# Shaping a minibinder against a WG repeat-containing protein

An aspartate, set in a loop between a tyrosine and an asparagine, is the landmark of this site on a WG repeat-containing protein from Bacteroidales. Facing it is a 65-residue minibinder made of two helices and a connecting loop. Every verdict on binding rests on a predicted interface score, and the structures too are computed, not measured.

Target sequence, possibly a single domain: MLFAVEKNGLYGYTNIKGDTVIACIYPLVYTDTISQIGFVADNEGKIRCIDHCGKFLFYVYPYDNGPDYPSDGLFRIMDENGLIGYADTLGHVVITPRFKFGFPSKDGVAKVTNEGVLRIDSTSFDPHECWVSERWYTIRTKP

Starting binder: NKRLRRLRKRLKRLRKAARELDKVLFKEGVEDPEDFAGSGLKKQFRKQRKKIIKEILKIIKKQKR

Predicted complex (target, then binder):
Amino acid sequence: MLFAVEKNGLYGYTNIKGDTVIACIYPLVYTDTISQIGFVADNEGKIRCIDHCGKFLFYVYPYDNGPDYPSDGLFRIMDENGLIGYADTLGHVVITPRFKFGFPSKDGVAKVTNEGVLRIDSTSFDPHECWVSERWYTIRTKP
Amino acid sequence: NKRLRRLRKRLKRLRKAARELDKVLFKEGVEDPEDFAGSGLKKQFRKQRKKIIKEILKIIKKQKR
């Protein structure tokens, strides 16, 4: 069990004895207490998933400018190119990043696409961004 | 340091508020808040949080120099 601490404006993690286990190098953390994995922001604002040793595992899909929430026991992850995959809450990659867009897993499936664009929906009083694709399909996220 | 604490506290509060809105949207039958996330209230929360994150990173970058 590791606990978030701040030193000189940066976050790291200590054990219960107060020993530093993960150096204070992160400008922002999303996880207060690490059991197996934690979410932190790097210097570019990208969300990283790290393990209890501070090892980088993958990037996390940013939902509302924070780490994606688990759905169906899975959360969306990303590679350096922004392709979407899925991991479980223990930090195991279930589906390697490969989709351009992908929705949260629900009932053992996820709606995904390999193509499309981010478009502003201007049909409302408050324009918003949405994913537009001509080729959505469903993948199985659980056996 | 005081400014960093205020920005981080505000960021945490805004994310919590946005999540509570998600719960309401789910109760009202919104099937995918990701598609609805561009609505006025969700967009305002997202914009404010993005601005706060950028300011935090800017302050940290200046402290390293």

Each candidate makes one swap in the running best, initially the starting binder, and is compared with it.

## The binder's two helices

Problem: What comes of glutamate in place of Arg19, which rests against the target's Tyr69 from the first helix?

Solution: The score is about level, and the swap is not kept. Glutamate lies against the same ring, suggesting that this contact depends little on charge.

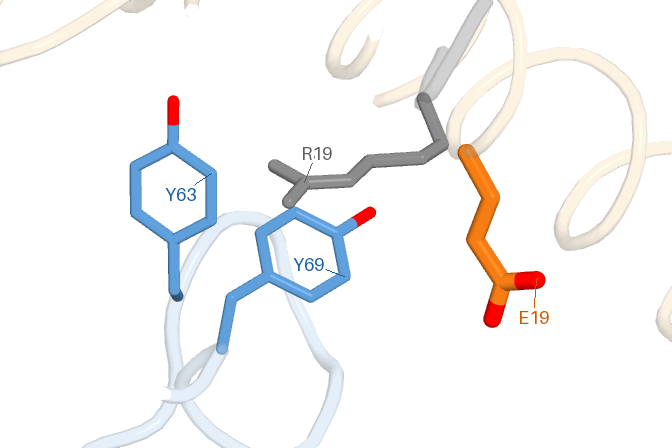
Glutamate in place of Arg19 near the target's Tyr63 and Tyr69, with the old side chain gray, the new one orange and target residues blue. The close-ups each come from a single predicted structure, whose polar contacts are dashed; the text goes by what most predictions agree on, which may be fewer bonds.

Problem: In the second helix, Gly40 hydrogen-bonds through its backbone to the target's Asp126. How does glutamate in place of Gly40 fare?

Solution: The modelled interface holds steady, and glycine stays. Glutamate finds no lasting partner, but binder Lys42 gains a hydrogen bond to the target's Tyr63, perhaps offsetting the loss.

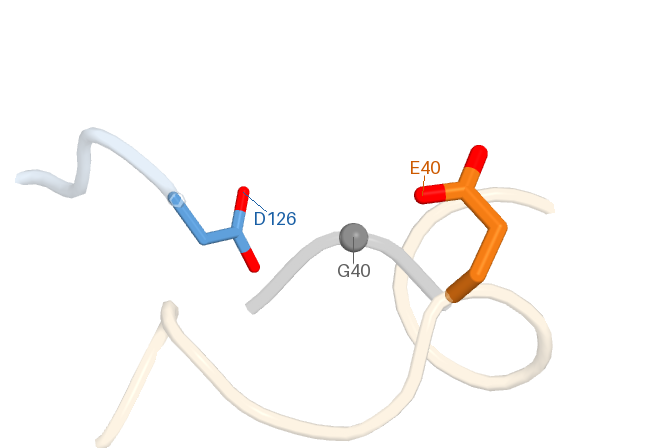
Glutamate in place of Gly40, with the target's Asp126.

Problem: What about threonine in place of Ile53, which only grazes the target's Leu28, Tyr30 and Asn65?

Solution: This candidate is inferior by the score. Threonine makes no consistent contact with the target. Smaller, more polar and less suited to helices, it may cover this partly hydrophobic patch less well.

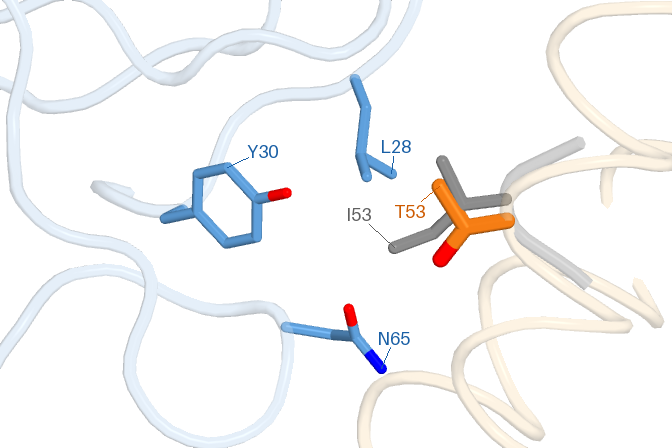
Threonine in place of Ile53, with the target's Leu28, Tyr30 and Asn65.

Problem: Arg46 forms a salt bridge with the target's Asp64. What follows from methionine in place of Arg46?

Solution: The modelled interface deteriorates. Methionine lies against Asp64, and its backbone hydrogen-bonds to the target's Asn65, but a neutral chain cannot pair with the carboxylate's charge. That is the likely cost.

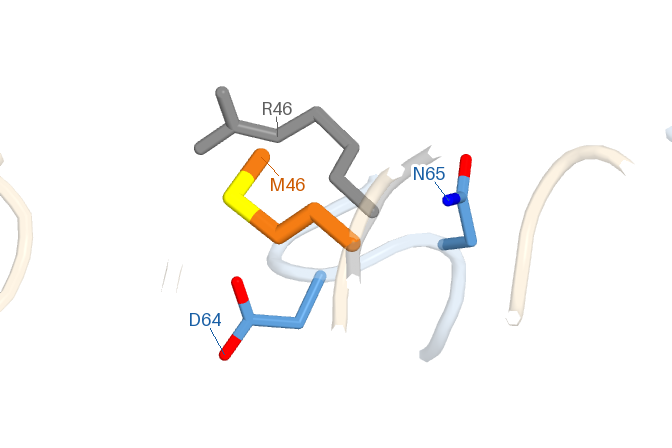
Methionine in place of Arg46, with the target's Asp64 and Asn65.

Problem: How does the design respond to proline in place of Leu57, a second-helix residue nestled against the target's Pro27?

Solution: By the score it is far inferior, and the binder cannot be placed reliably. Proline lacks the amide hydrogen a helix needs, so it probably distorts the helix as well as removing leucine's hydrophobic contact.

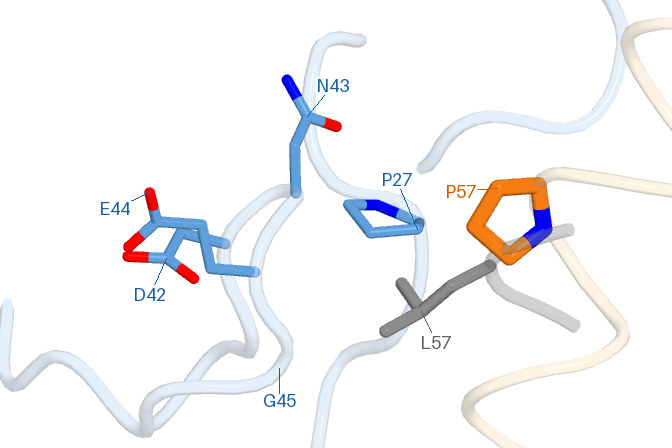
Proline in place of Leu57, laid onto the earlier design's pose, with the target's Pro27, Asp42, Asn43, Glu44 and Gly45.

Problem: Back on the first helix, Ala18 just brushes the target's Asp64. What does valine in place of Ala18 do?

Solution: The modelled interface deteriorates, and the binder's position becomes uncertain. A branched side chain may crowd the target's loop, though there are no dependable contacts to confirm this.

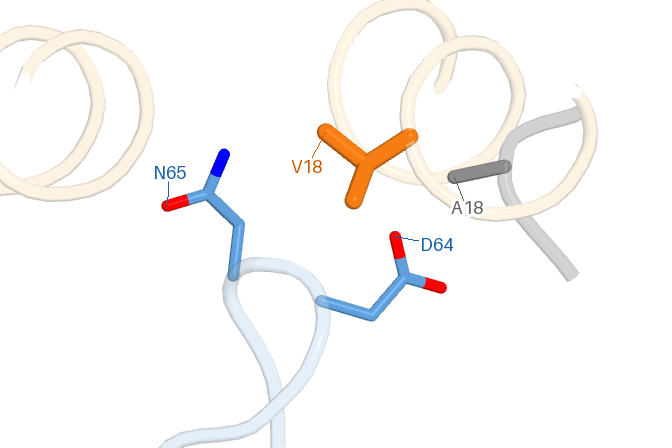
Valine in place of Ala18, with the target's Asp64 and Asn65.

Problem: Arg15 lies over the target's Gly66 and hydrogen-bonds to its Tyr69 and Pro67 backbone. What happens with tyrosine in place of Arg15?

Solution: The candidate is far inferior by the score, with no trustworthy bound arrangement. A rigid ring with one hydroxyl presumably cannot reproduce the bonds of a flexible arginine with several donors.

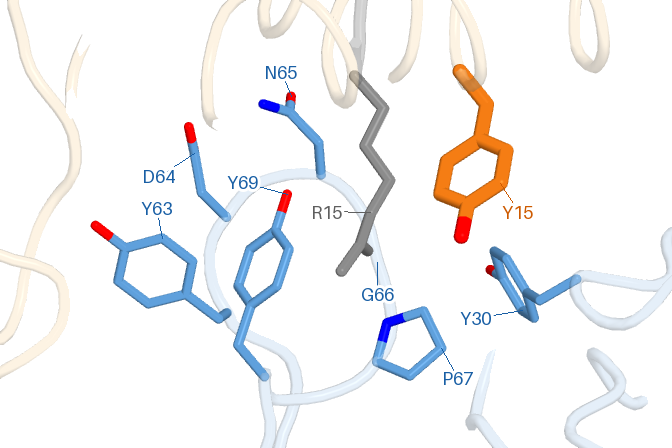
Tyrosine in place of Arg15, with the target's Tyr30, Tyr63 through Pro67, and Tyr69.

Problem: Arg8 pairs with the target's Glu6, leans on its Tyr11 and hydrogen-bonds to its Gly9 and Pro27 backbones. How does glutamine in place of Arg8 compare?

Solution: It is inferior by the score, so the starting binder remains the running best. Glutamine keeps the backbone bonds and ring contact and adds a hydrogen bond to Tyr11, while binder Arg5 takes over Glu6. With so much preserved, the contacts explain little, though the lost charge may matter.

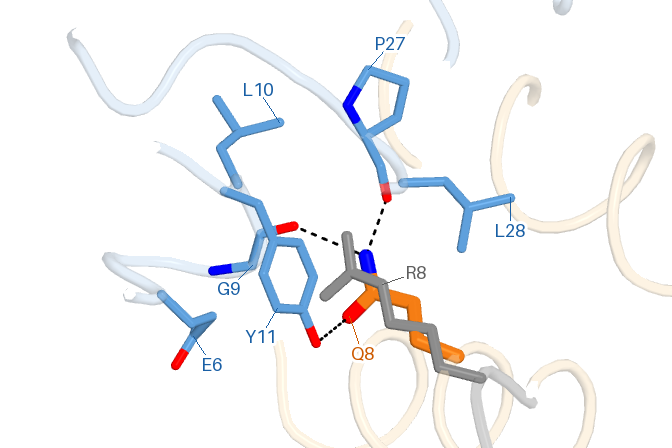
Glutamine in place of Arg8, with the target's Glu6, Gly9, Tyr11 and Pro27.

## The connecting loop and its flanking helices

Problem: In the binder's loop, Asp35 sits against the target's Phe103. What is the effect of asparagine in place of Asp35?

Solution: The modelled interface improves, and this candidate becomes the running best. Asparagine settles against the target's Trp131. Binder Arg15 gains a hydrogen bond to the target's Tyr63 backbone, while binder Lys43 loses one to its Pro127 backbone. A neutral amide is plausibly easier than a carboxylate to shelter beside aromatic rings.

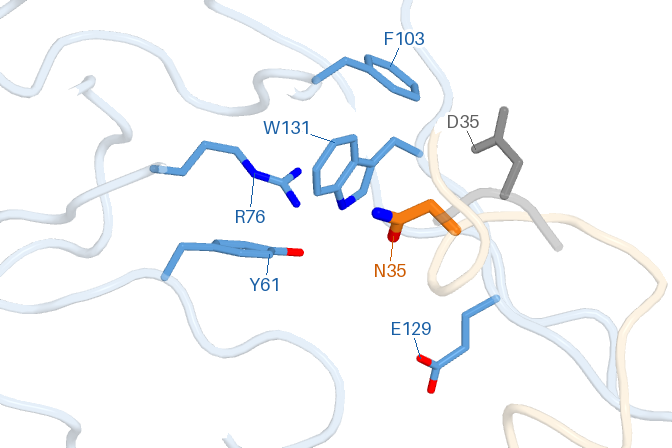
Asparagine in place of Asp35, with the target's Tyr61, Arg76, Phe103, Glu129 and Trp131.

Problem: What changes with arginine in place of Lys50, a second-helix residue that hardly reaches the target's Asn65?

Solution: The score scarcely moves, and lysine stays. Arginine is equally peripheral, which may explain the tie, although binder Arg46 loses its backbone bond to Asn65.

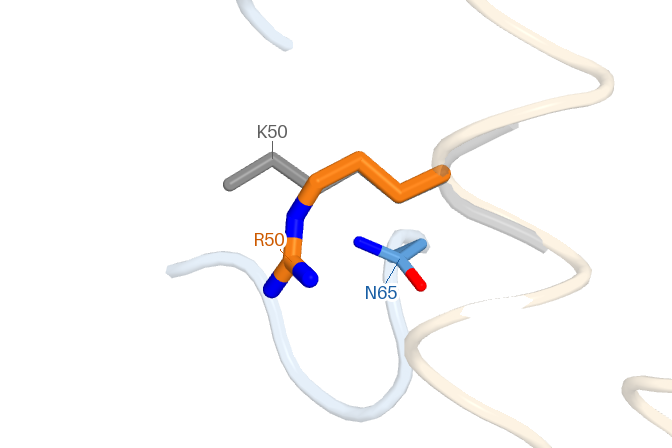
Arginine in place of Lys50, with the target's Asn65.

Problem: Lys43 now only skims the target's Ile120, Pro127, His128 and Glu129. Where does arginine in place of Lys43 lead?

Solution: The two designs are comparable by the score, so the swap is dropped. Arginine keeps the charge and rests against His128, a contact that apparently adds little.

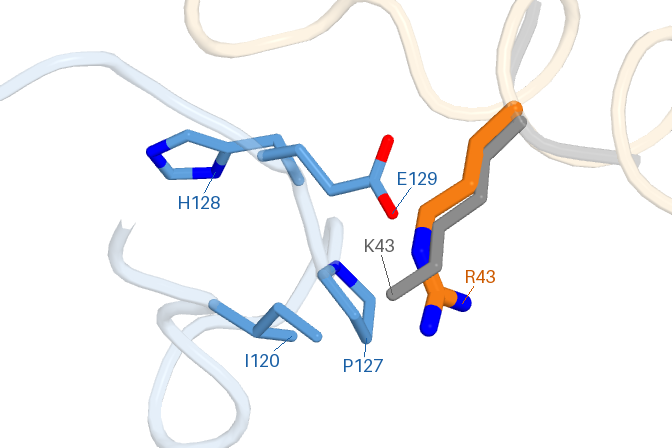
Arginine in place of Lys43, with the target's Ile120, Pro127, His128 and Glu129.

Problem: On the first helix, Asp22 touches and hydrogen-bonds to the target's Tyr63, close to the like charge of its Asp64. What results from asparagine in place of Asp22?

Solution: The modelled interface deteriorates sharply. Asparagine still touches Tyr63 but hydrogen-bonds to Asp64 instead. Binder Ala18 and Lys42 gain contacts, yet Arg15 and Arg46 each lose a hydrogen bond, and Asn35 leaves the target's Trp131. Aspartate's bond to Tyr63 may hold the wider arrangement together, outweighing any repulsion.

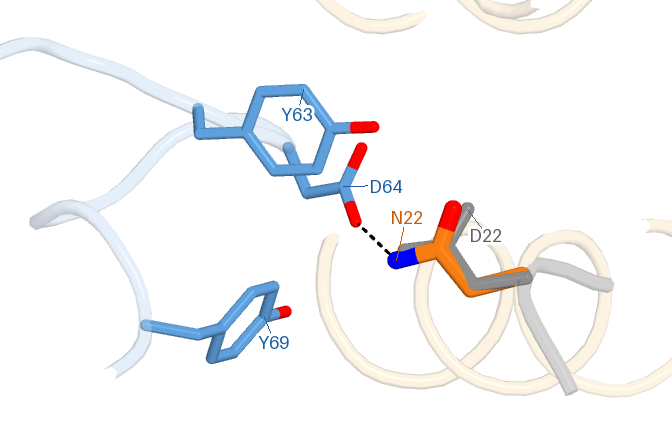
Asparagine in place of Asp22, with the target's Tyr63, Asp64 and Tyr69.

Problem: The binder's Asp32 forms a salt bridge with the target's Arg76 and meets its Phe103 and Pro104. How does tyrosine in place of Asp32 perform?

Solution: It is on a par by the score and is not adopted. Tyrosine keeps the Phe103 and Pro104 contacts. Among other shifts, binder Glu34 takes over Arg76, which may compensate.

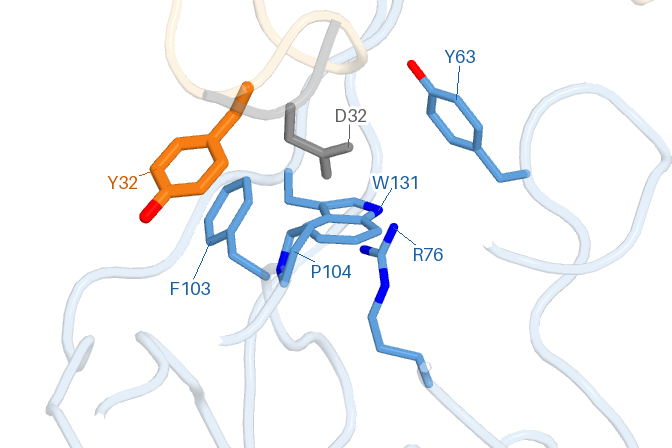
Tyrosine in place of binder Asp32, with the target's Arg76, Phe103, Pro104 and Trp131.

Problem: What about tryptophan in place of Glu31, a loop residue in faint contact with the target's Lys106?

Solution: The modelled interface deteriorates. Tryptophan finds no stable partner, binder Asp32 leaves the target's Phe103, and binder Glu34 loses its Tyr63 contact and Asp64 backbone bond. The bulky ring may unsettle the binder's loop.

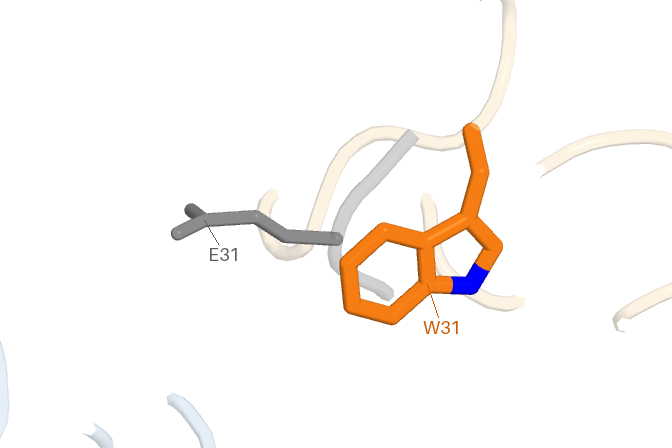
Tryptophan in place of Glu31, with the old binder laid onto the new pose and no target residue near enough to draw.

Problem: The running best still has Asp32 against the target's Arg76, Phe103 and Pro104. What does asparagine in place of Asp32 bring?

Solution: The modelled interface is essentially unchanged, and aspartate stays. Of those partners asparagine keeps only Phe103, which binder Asn35 now also touches. Since both neutral replacements are tolerated, the salt bridge from this position seems dispensable.

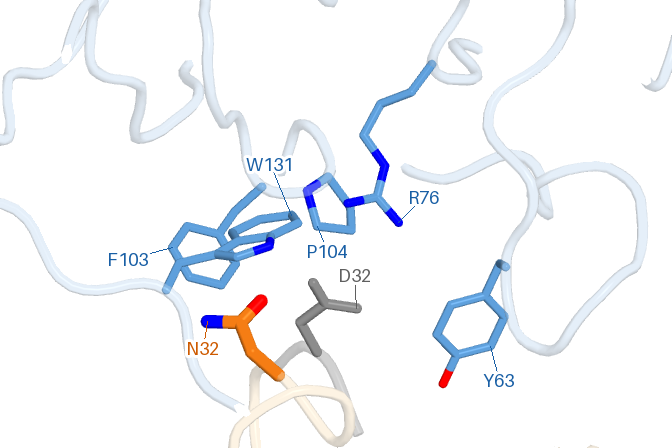
Asparagine in place of binder Asp32, with the target's Arg76, Phe103, Pro104 and Trp131.

## Around the target's Tyr61 to Asn65

Problem: Arg49 lies along the target's Asp64 and Asn65, making a salt bridge with Asp64 and a hydrogen bond to its backbone. What follows from threonine in place of Arg49?

Solution: This candidate is superior by the score and becomes the running best. Threonine gives up the salt bridge, keeps the backbone bond and adds a hydrogen bond to Asn65. Binder Asn35 shifts to touch the target's Cys130 and bond to its Trp131 backbone. A short hydroxyl side chain may fit more snugly here, while binder Lys42 and Arg46 still balance Asp64's charge.

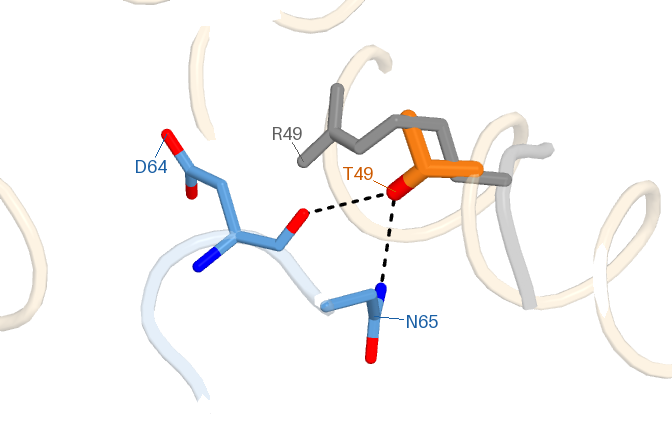
Threonine in place of Arg49, with the target's Asp64 and Asn65.

Problem: Thr49 hydrogen-bonds to the target's Asn65 and Asp64 backbone. How does histidine in place of Thr49 fare?

Solution: The modelled interface deteriorates, so threonine stays. Histidine touches Asn65 but makes neither bond, and binder Ile53 loses contact with Asn65. The ring is probably too bulky and rigid to bond in the same way.

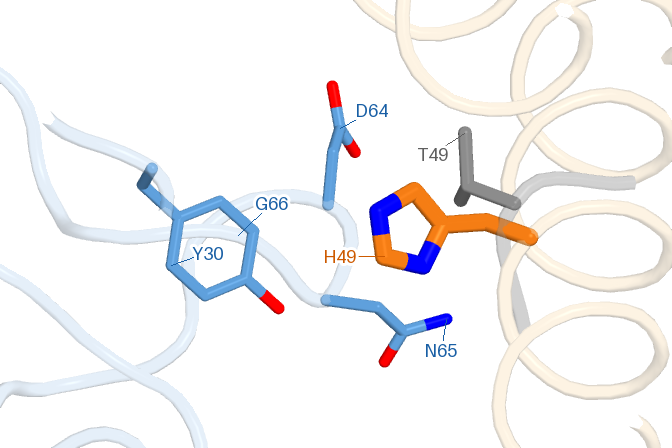
Histidine in place of Thr49, with the target's Tyr30, Asp64, Asn65 and Gly66.

Problem: The binder's Glu34 hydrogen-bonds to the target's Tyr61 and touches both that ring and Tyr63, near the like-charged Asp64. What comes of aspartate in place of Glu34?

Solution: The score shows a near tie, and glutamate stays. The shorter chain meets the target's Phe103 instead. Binder Thr49 loses its bond to the Asp64 backbone while binder Lys42 gains one to Tyr63, so the changes may roughly cancel.

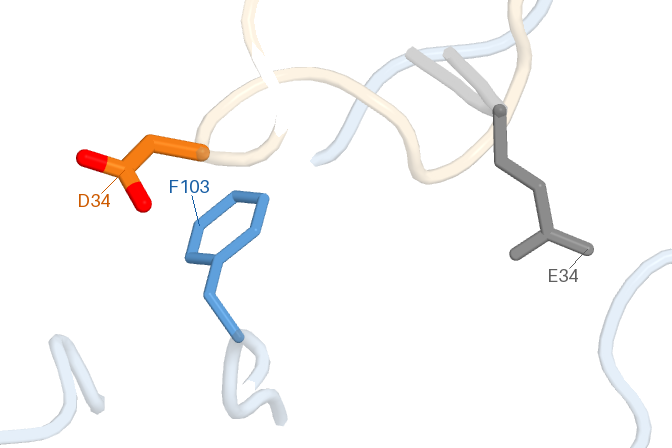
Aspartate in place of Glu34, with the old binder laid onto the new pose and the target's Phe103 drawn.

## The interface as a whole

The best design overall carries asparagine in place of Asp35 and threonine in place of Arg49. It is far superior to the starting binder by the score, and its interface is predicted with confidence.

Final binder: NKRLRRLRKRLKRLRKAARELDKVLFKEGVEDPENFAGSGLKKQFRKQTKKIIKEILKIIKKQKR

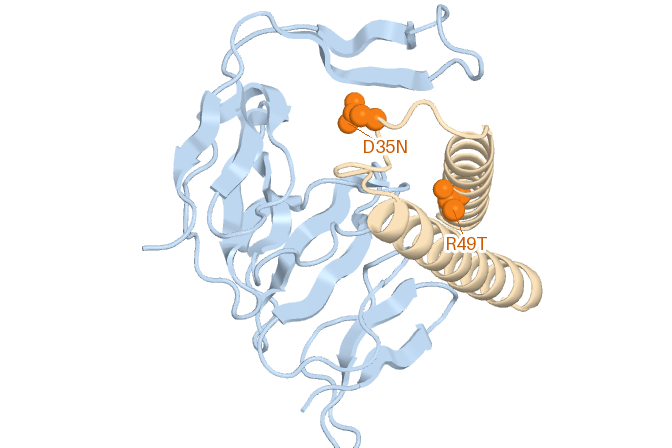
The whole final complex, with the target pale blue, the binder pale orange and the side chains that differ from the start as orange spheres.

The predictions favor a binder that surrounds the target's loop from Tyr63 to Tyr69 with well-placed polar groups: Arg15 bonding to its backbone and Tyr69, Asp22 to Tyr63, Arg46 pairing with Asp64, and a compact Thr49 bonding to Asn65. They also favor neutral Asn35 beside the target's Trp131, Arg8 near its Glu6 and Tyr11, and hydrophobic Ile53 and Leu57 toward its Asn65 and Pro27. Binder positions 19, 32, 34, 40, 43 and 50 tolerate the swaps tried.

The predictions disfavor proline within the second helix, extra bulk at binder positions 18 and 31, rings at 15 and 49, and loss of charge at 8, 22 or 46, even where a like charge nearby makes that loss look attractive, as it does at Asp22.